The target is a tetratricopeptide repeat protein from Phycisphaerae, and the sequence used here may be one domain of it. Such repeats are pairs of helices that stack side by side, and they often serve as docking surfaces for other proteins.

Target sequence: MSNASDRLTKLQAMLERQPGDTFTLYAIGLEYKKAGDHERAIEHLDKVIQFDPGYCYAYYQKGQILETVGDIDAAKTVYQAGIASARAKGDAHALSELQGALQMIE

The binder is a nanobody, a single antibody domain that reaches its target mainly through three loops, CDR1, CDR2 and CDR3.

Starting nanobody: QVQLQESGGGLVQAGGSLRLSCKASGITFSPDIMTWYRQAPGKERELVALIFDDGESETVDSVKGRFTISRDNVQNTVYLEMNNLKPEDTAVYYCNALSLSLNRFYWGQGTQVTVSS

In silico complex, binder last:
């Protein structure tokens, strides 16, 4: 019954009911990432960051996609922005994840 | 007809745990998504975690690693296991269900969670 296409349809219906919900946008971004649609994944993750610059994992996910498509310089930049966001928020868990990801490609 | 009822809230010390439940009654279908939201005083309601009918789930950054959502499709109940609670988790927690076939979004009335330092 539920697969990546079905989950996207359900999330889009949820977003229609609450159009600015950053978590729903993030979840949509993750489904596009799972499907290999990197452009739409980044598009939705960028909307998450625009609505909530403190959404630390959106930076992490975007960085992962940028690594996958070979844009390592952009990935480093996004991870650094995520680190700054996690520090400002005091989110030690997100900070550790972002630092680890950046270290792997430095 | 369809009603969502949250339970399991209360007062807990920082570092403690709570398990929230939300039972859907009057339901003749499996909701496509069940969701926990929360609303702290003076803040907008925010989505905390969601779970699809296939059991796949997502949680918001601020609670990742501490909260776990699960569902029992036989009992039409969704759970939120909350561990290592912090004062900033203090909020009214709301259950929500989405049905595509009915084109409806259903809300519970909420349960208060208070985390003292």
């Amino acid at each position: 019954m539920s697969n990546a296409s079905d989950r996207l349809t359900k999330l889009q219906a949820m977003l229609e009911r609450q159009p600015g919900d950053t978590f729903t946008l993030y979840a949509i971004g993750l489904e596009y990432k799972k499907a290999g649609d990197h452009e739409r994944a980044i598009e939705h993750l960028d909307k998450v960051i625009q609505f909530d610059p403190g959404y630390c994992y959106a930076y992490y996910q975007k960085g992962q996609i940028l690594e996958t498509v070979g844009d390592i310089d952009a990935a480093k930049t996004v991870y650094q922005a995520g680190i700054a966001s996690a520090r400002a928020k005091g989110d030690a868990h997100a900070l550790s994840e972002l630092q680890g990801a950046l270290q792997m490609i430095e | 007809q369809v009603q969502l009822q949250e339970s399991g809230g209360g007062l807990v010390q920082a570092g403690g745990s709570l398990r929230l439940s939300c039972k859907a009654s009057g339901i003749t279908f499996s909701p496509d998504i069940m969701t926990w939201y929360r609303q702290a005083p003076g803040k907008e309601r925010e989505l905390v975690a969601l779970i699809f009918d296939d059991g796949e789930s997502e949680t918001v950054d601020s609670v990742k690693g501490r909260f776990t959502i699960s569902r029992d499709n036989v009992q039409n109940t969704v759970y939120l296991e909350m561990n290592n609670l912090k004062p900033e988790d203090t909020a009214v927690y709301y259950c929500n269900a989405l049905s595509l076939s009915l084109n409806r979004f259903y809300w519970g009335q909420g349960t208060q969670v208070t985390v003292s330092s």

Residues are numbered sequentially along each chain, not by an antibody scheme. The site lies mostly on target helices. It mixes positive residues (R7, K10, R17, K34) with apolar ones (L11, A13, M14, F23, A27, L30), and E31 adds a negative charge. Loop residues Q18, D21 and Y55 sit at its edges. In the starting model, nanobody D32, D53 and D54 pair with target K10, K10 and R7, while L50 and F52 cover apolar ground.

Each variant below changes the current lead, meaning the best design so far, and replaces it only if it is predicted to be better. Structures and outcomes alike come from a computational model that scores predicted interfaces; nothing here is measured.

## D54L

What happens when D54, in CDR2, becomes leucine? The predicted effect is strongly negative, and the starting design remains the current lead. In that lead, D54 forms a salt bridge with target R7. With L54 the model finds no reliable placement for the nanobody, so there are no new contacts to read. A likely reason is that leucine has no charge to offer the arginine.

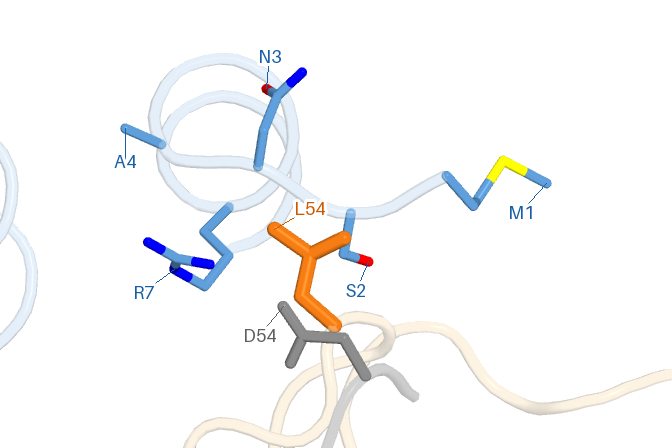
D54L laid onto the earlier design's pose, with the old side chain gray, the new one orange and target residues M1, S2, N3, A4 and R7 blue. The close-ups each come from a single predicted structure, whose polar contacts are dashed; the text follows the consensus of the predictions, so the two can differ.

## G55M

Next door in CDR2 is G55, which has no steady contact with the target. Does a long, apolar methionine find one? The calculation neither favors nor disfavors G55M: the outcome is about level, and the current lead stays. M55 makes no steady contact either, which may be why so little changes. Elsewhere, nanobody D61 loses its hydrogen bond to the backbone of target Y57, with no clear cost.

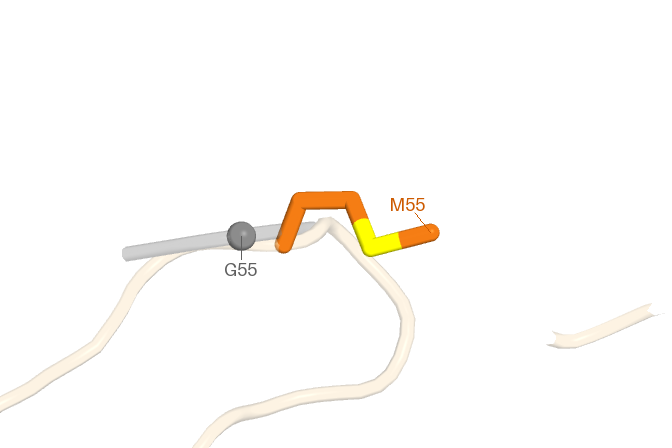
G55M in close-up, where no target residue is close enough to be drawn.

## D53H/L100Y

Can two loops change at once, with D53 in CDR2 becoming histidine and L100 in CDR3 becoming tyrosine? This pair of swaps is heavily disfavored by the calculation, so the current lead is kept. Before the change, D53 forms a salt bridge with target K10, and L100 packs against the same lysine. Afterwards the model cannot place the nanobody with confidence. Losing the negative charge opposite K10 may contribute, but the two swaps arrive together and neither can be blamed alone.

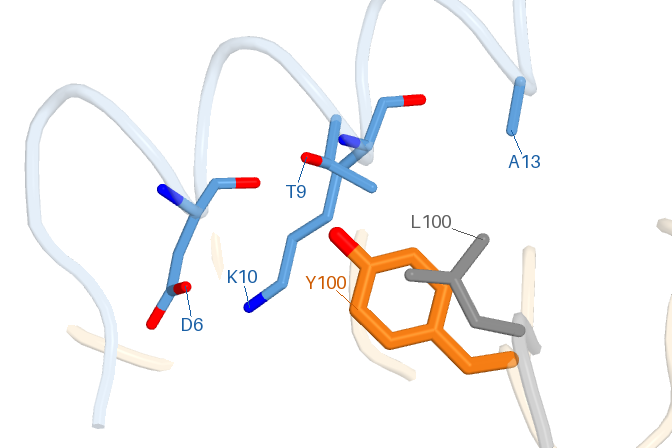
L100Y laid onto the earlier design's pose, with target residues D6, T9, K10 and A13.

## D32E/F105H

D32 in CDR1 becomes glutamate, which keeps the charge on a longer side chain, and F105 in CDR3 becomes histidine. How does the interface take it? The variant is expected to hurt badly, and the current lead does not move. D32 starts out both packed against target K10 and salt-bridged to it, while F105 lies against target M14, R17 and Q18. No dependable pose survives the double change. Histidine is more polar than phenylalanine, which may suit M14 poorly, but this variant cannot separate that from the effect of D32E.

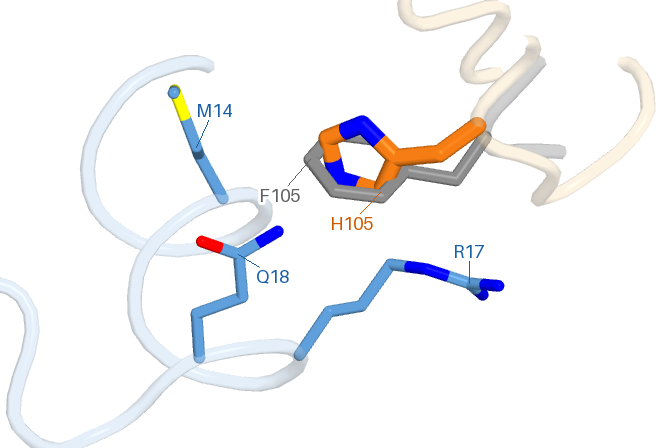
F105H in close-up, with target residues M14, R17 and Q18.

## L50Y

L50, in CDR2, packs on target M14 and F23. Would a tyrosine do the same job? L50Y has a large negative predicted effect, and the current lead carries on unchanged. The model gives no trustworthy pose for Y50, so its contacts are unknown. Tyrosine is bulkier than leucine and carries a polar hydroxyl, and one or both may be unwelcome at this apolar spot.

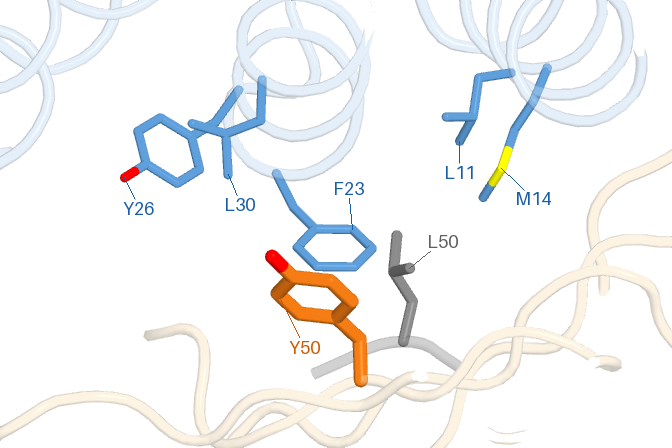
L50Y in close-up, with target residues L11, M14, F23, Y26 and L30.

## F105I

What if F105, in CDR3, gives up its ring but stays apolar, as isoleucine? The variant is expected to hurt, though without the collapse seen in some others, and the current lead holds. I105 still touches the same target residues as before: M14, R17 and Q18. Other contacts shift. Nanobody Y37 no longer packs on Q18, L50 no longer packs on M14, and D61 loses its bond to the Y57 backbone, while E58 gains a salt bridge with target K34. The smaller, non-aromatic side chain may simply fill this spot less well.

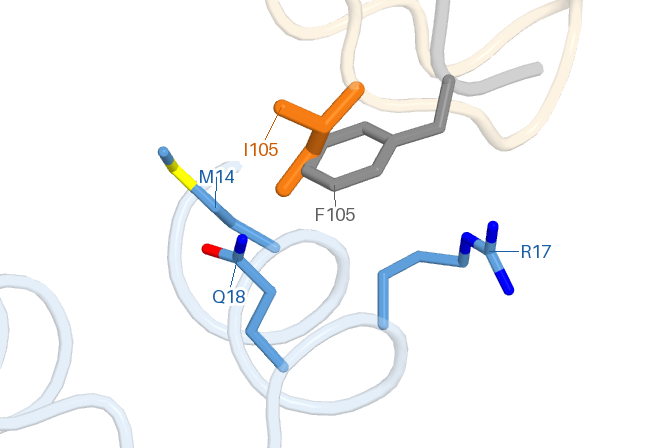
F105I in close-up, with target residues M14, R17 and Q18.

## F52I

F52, in CDR2, lies across target R7, K10 and L11. Is a branched aliphatic side chain enough there? F52I is strongly disfavored by the calculation, and the current lead stays in place. The model loses confidence in where the nanobody sits, so no contacts can be compared. Isoleucine is apolar like phenylalanine but has no aromatic ring, which hints that the ring matters beside these two positive residues.

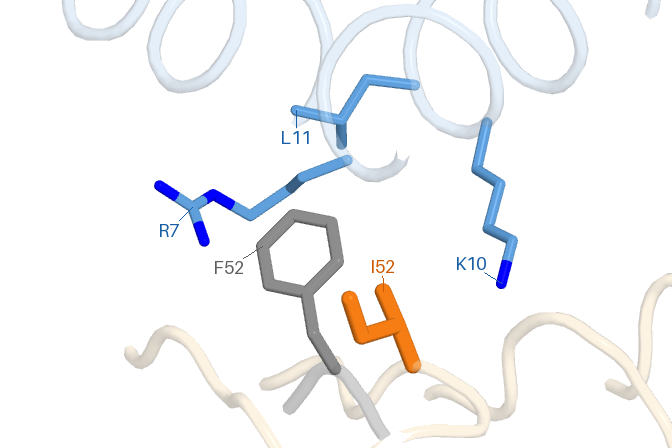
F52I in close-up, with target residues R7, K10 and L11.

## F52V

Does valine, smaller still, fare any differently at position 52? For F52V the predicted effect is again strongly negative, and the current lead is retained. The phenylalanine's contacts with target R7, K10 and L11 have no reliable counterpart in the variant. As with isoleucine, the missing ring is a plausible cause, and valine's smaller size may add to it.

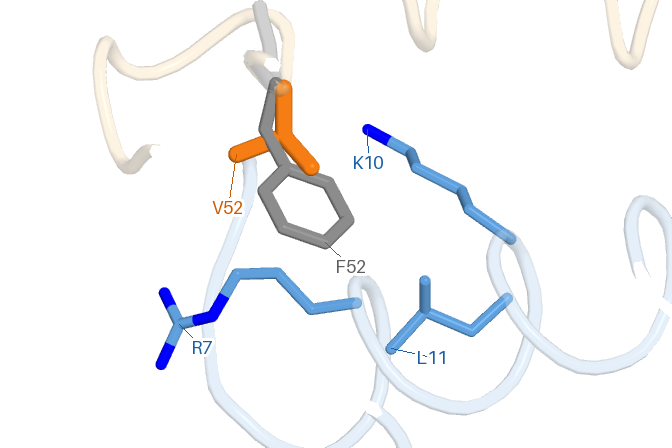
F52V laid onto the earlier design's pose, with target residues R7, K10 and L11.

## F52W

And if position 52 keeps an aromatic ring, but a larger one? F52W is expected to be roughly neutral, so the current lead is not replaced. W52 packs on the same target residues as F52 did: R7, K10 and L11. Around it, nanobody E56 gains a salt bridge with R7, and L98 gains packing on K10 and A13. In exchange, Y37 loses its hydrogen bond to Q18 and D61 loses the one to the Y57 backbone. An aromatic side chain seems to be what this spot accepts, with extra size bringing no clear gain.

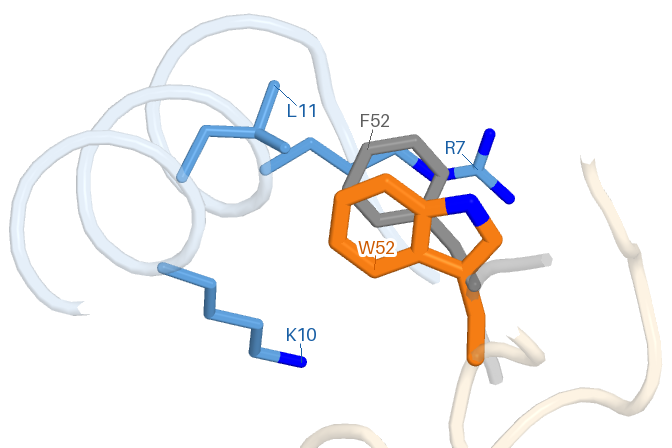
F52W in close-up, with target residues R7, K10 and L11.

## T59Y/L100V

T59, late in CDR2, only grazes target F23, and L100 in CDR3 packs on target K10. What do tyrosine at 59 and valine at 100 do together? The pair is favored by the calculation, and this variant becomes the current lead. Y59 still only grazes F23, while V100 keeps K10 and adds packing on A13. Nanobody E58 gains a salt bridge with target K34 but now also sits near the like-charged E31. Y37's packing on Q18 and D61's bond to the Y57 backbone are lost. The smaller valine may fit better beside A13, yet the swaps are never tried apart, so the credit stays shared.

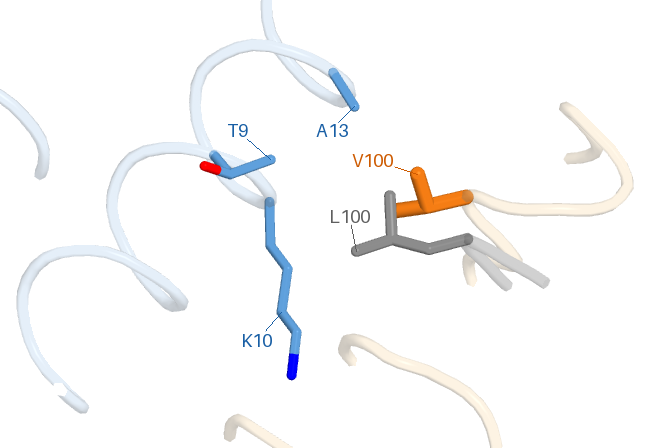
L100V in close-up, with target residues T9, K10 and A13.

## L98R

In the new lead, L98 in CDR3 packs on target M14. Can arginine take its place? L98R is expected to hurt, and the current lead remains. R98 still packs on M14 but brings its positive charge close to target R17, a likely source of repulsion. Nanobody N103 loses its backbone hydrogen bond to R17, F105 no longer packs on M14, and Y37 loses its bond to Q18. D53 picks up new contacts with target M1 and S2, but they do not make up the difference.

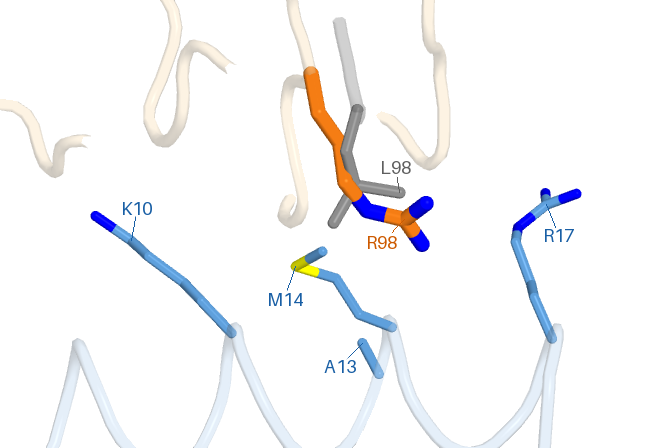
L98R in close-up, with target residues K10, A13, M14 and R17.

## N103T/F105H

Two CDR3 neighbors change here: N103 becomes threonine and F105 becomes histidine. How much of their hold on the target survives? The predicted effect is negative, and the current lead is not displaced. N103's backbone hydrogen bond to target R17 disappears, and T103 makes no steady contact. H105 keeps its packing on R17 but gives up M14 and Q18. Further off, E58 no longer packs on F23, L98 no longer packs on M14, and Y37 loses its bond to Q18. Less apolar contact is a reasonable explanation, though this pair alone cannot say which swap matters more.

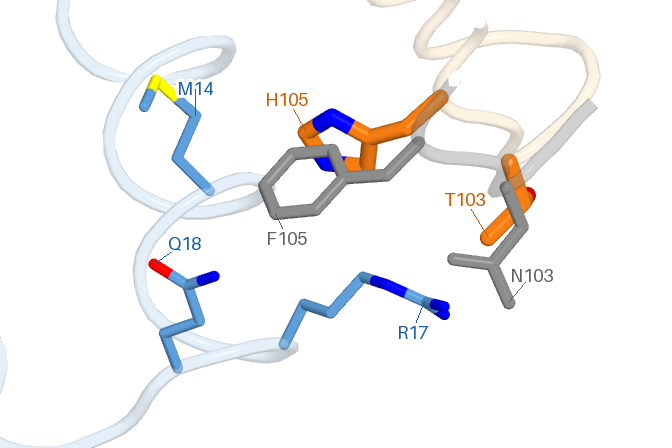
F105H and N103T in close-up, with target residues M14, R17 and Q18.

## N103T

What does the threonine do by itself, with F105 left alone? N103T is disfavored by the calculation even as a single swap, and the current lead stands. The backbone hydrogen bond to target R17 is gone, and T103 merely brushes that arginine. Y37 regains packing on Q18, without rescuing the prediction. The lost bond is the likeliest reason. Since N103T is expected to hurt alone, it may account for some of the harm in the previous pair; the share due to F105H stays unknown.

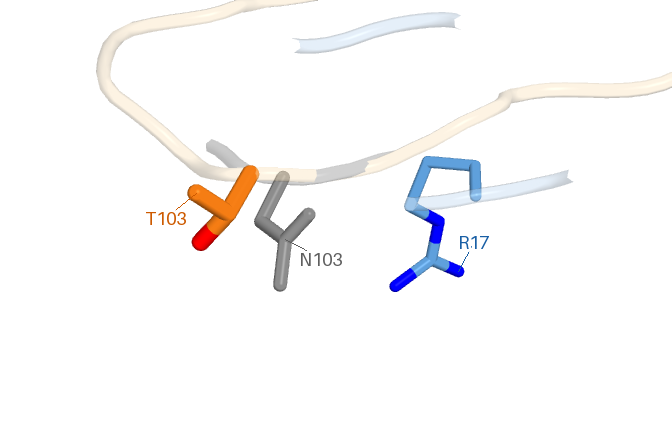
N103T in close-up, with target residue R17.

## E58H

E58, in CDR2, packs on target F23 and pairs with K34, but it also sits close to E31, another negative charge. What changes with histidine there? E58H is favored by the calculation and becomes the current lead. H58 packs on F23, A27, L30 and E31 and forms a hydrogen bond with E31. The salt bridge with K34 is given up, and nanobody L47 gains packing on M14. Removing a negative charge from beside E31, and putting an aromatic ring among apolar neighbors, probably outweighs the lost pairing.

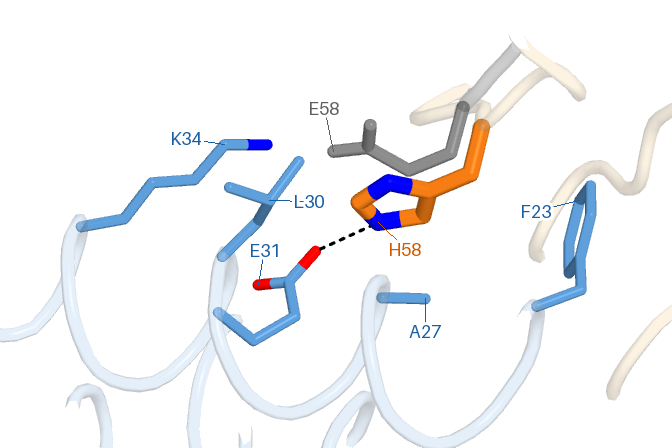
E58H in close-up, with target residues F23, A27, L30, E31 and K34.

## L50R/L98F

With H58 in place, L50 in CDR2 becomes arginine and L98 in CDR3 becomes phenylalanine. Can the interface absorb both? The predicted effect is strongly negative, and the current lead is kept. R50 trades its packing on target M14 and F23 for a hydrogen bond to T24. F98 packs on A13 and M14, where L98 made only light contact, and N103 packs on R17. Against that, L47 loses M14, F52 loses K10 and H58 loses A27. Placing a charged side chain at an apolar spot is a likely problem, but the effect of L98F is not isolated.

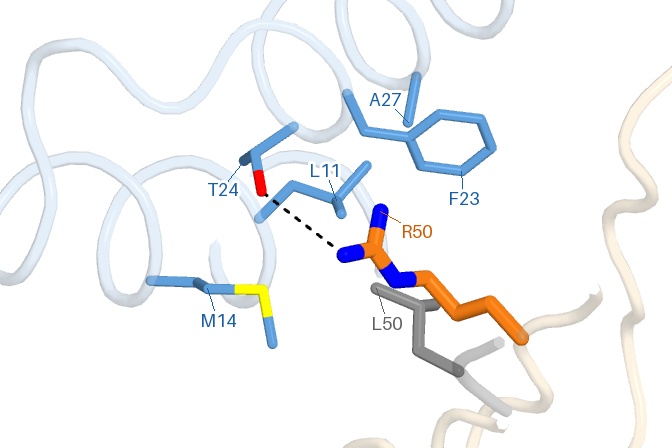
L50R in close-up, with target residues L11, M14, F23, T24 and A27.

## F52K

Last, can position 52 carry a positive charge? F52K is expected to hurt severely, and the current lead stays as it is. F52 packs on target R7, K10 and L11; with K52 the model finds no pose it can trust. Lysine lacks the aromatic ring and would bring a positive charge toward two others, so repulsion may add to the loss.

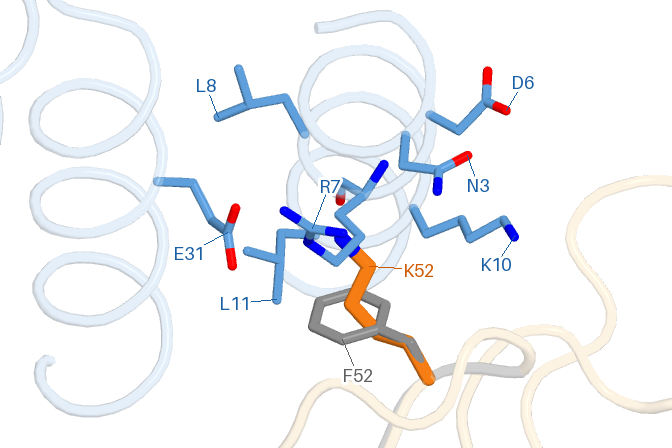
F52K laid onto the earlier design's pose, with target residues N3, D6, R7, L8, K10, L11 and E31.

## What this target wants from a binder

The best design overall is the one carrying T59Y, L100V and E58H. It is predicted to be far better than the start, with moderate confidence in its modelled interface.

Final nanobody: QVQLQESGGGLVQAGGSLRLSCKASGITFSPDIMTWYRQAPGKERELVALIFDDGESHYVDSVKGRFTISRDNVQNTVYLEMNNLKPEDTAVYYCNALSVSLNRFYWGQGTQVTVSS

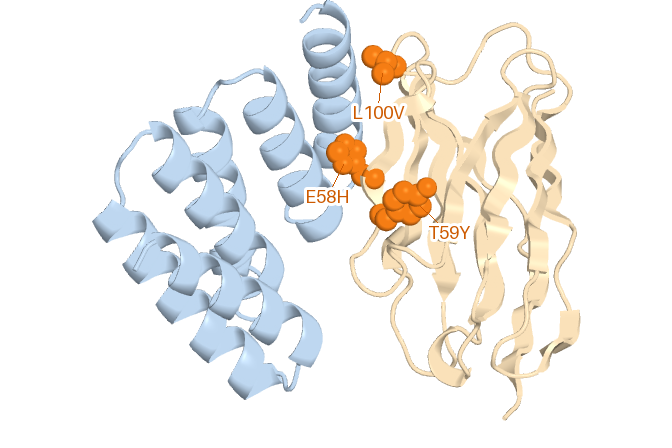
The whole final complex, with the target pale blue, the nanobody pale orange, and the side chains that differ from the start shown as orange spheres.

The predictions favor a binder that matches the target's mix of positive and apolar patches. Opposite R7, they favor a negative side chain: D54 holds a salt bridge there, and leucine is strongly disfavored. D32 and D53 both pair with K10 in the final model and look worth keeping, but each was changed only alongside another residue, so the evidence is weaker.

Position 52, over R7, K10 and L11, asks for an aromatic side chain. Phenylalanine and tryptophan come out about level, while isoleucine, valine and lysine all fail badly. Position 50, against M14 and F23, suits leucine; tyrosine fails alone, and arginine fails in a pair.

In CDR3, F105 is best left as phenylalanine: isoleucine is expected to hurt even while touching the same residues, and histidine appears only in losing pairs. N103 is worth keeping for its backbone hydrogen bond to R17. At position 98, avoid a positive charge near R17; phenylalanine there remains untested on its own.

Near E31, histidine at position 58 is favored over glutamate, even at the cost of a salt bridge with K34. Tyrosine at 59 and valine at 100 are favored as a pair, with no way to divide the credit.

Finally, not every contact is a guide. D61's hydrogen bond to the Y57 backbone disappears in variants predicted to be better, level and worse, so its loss alone says little.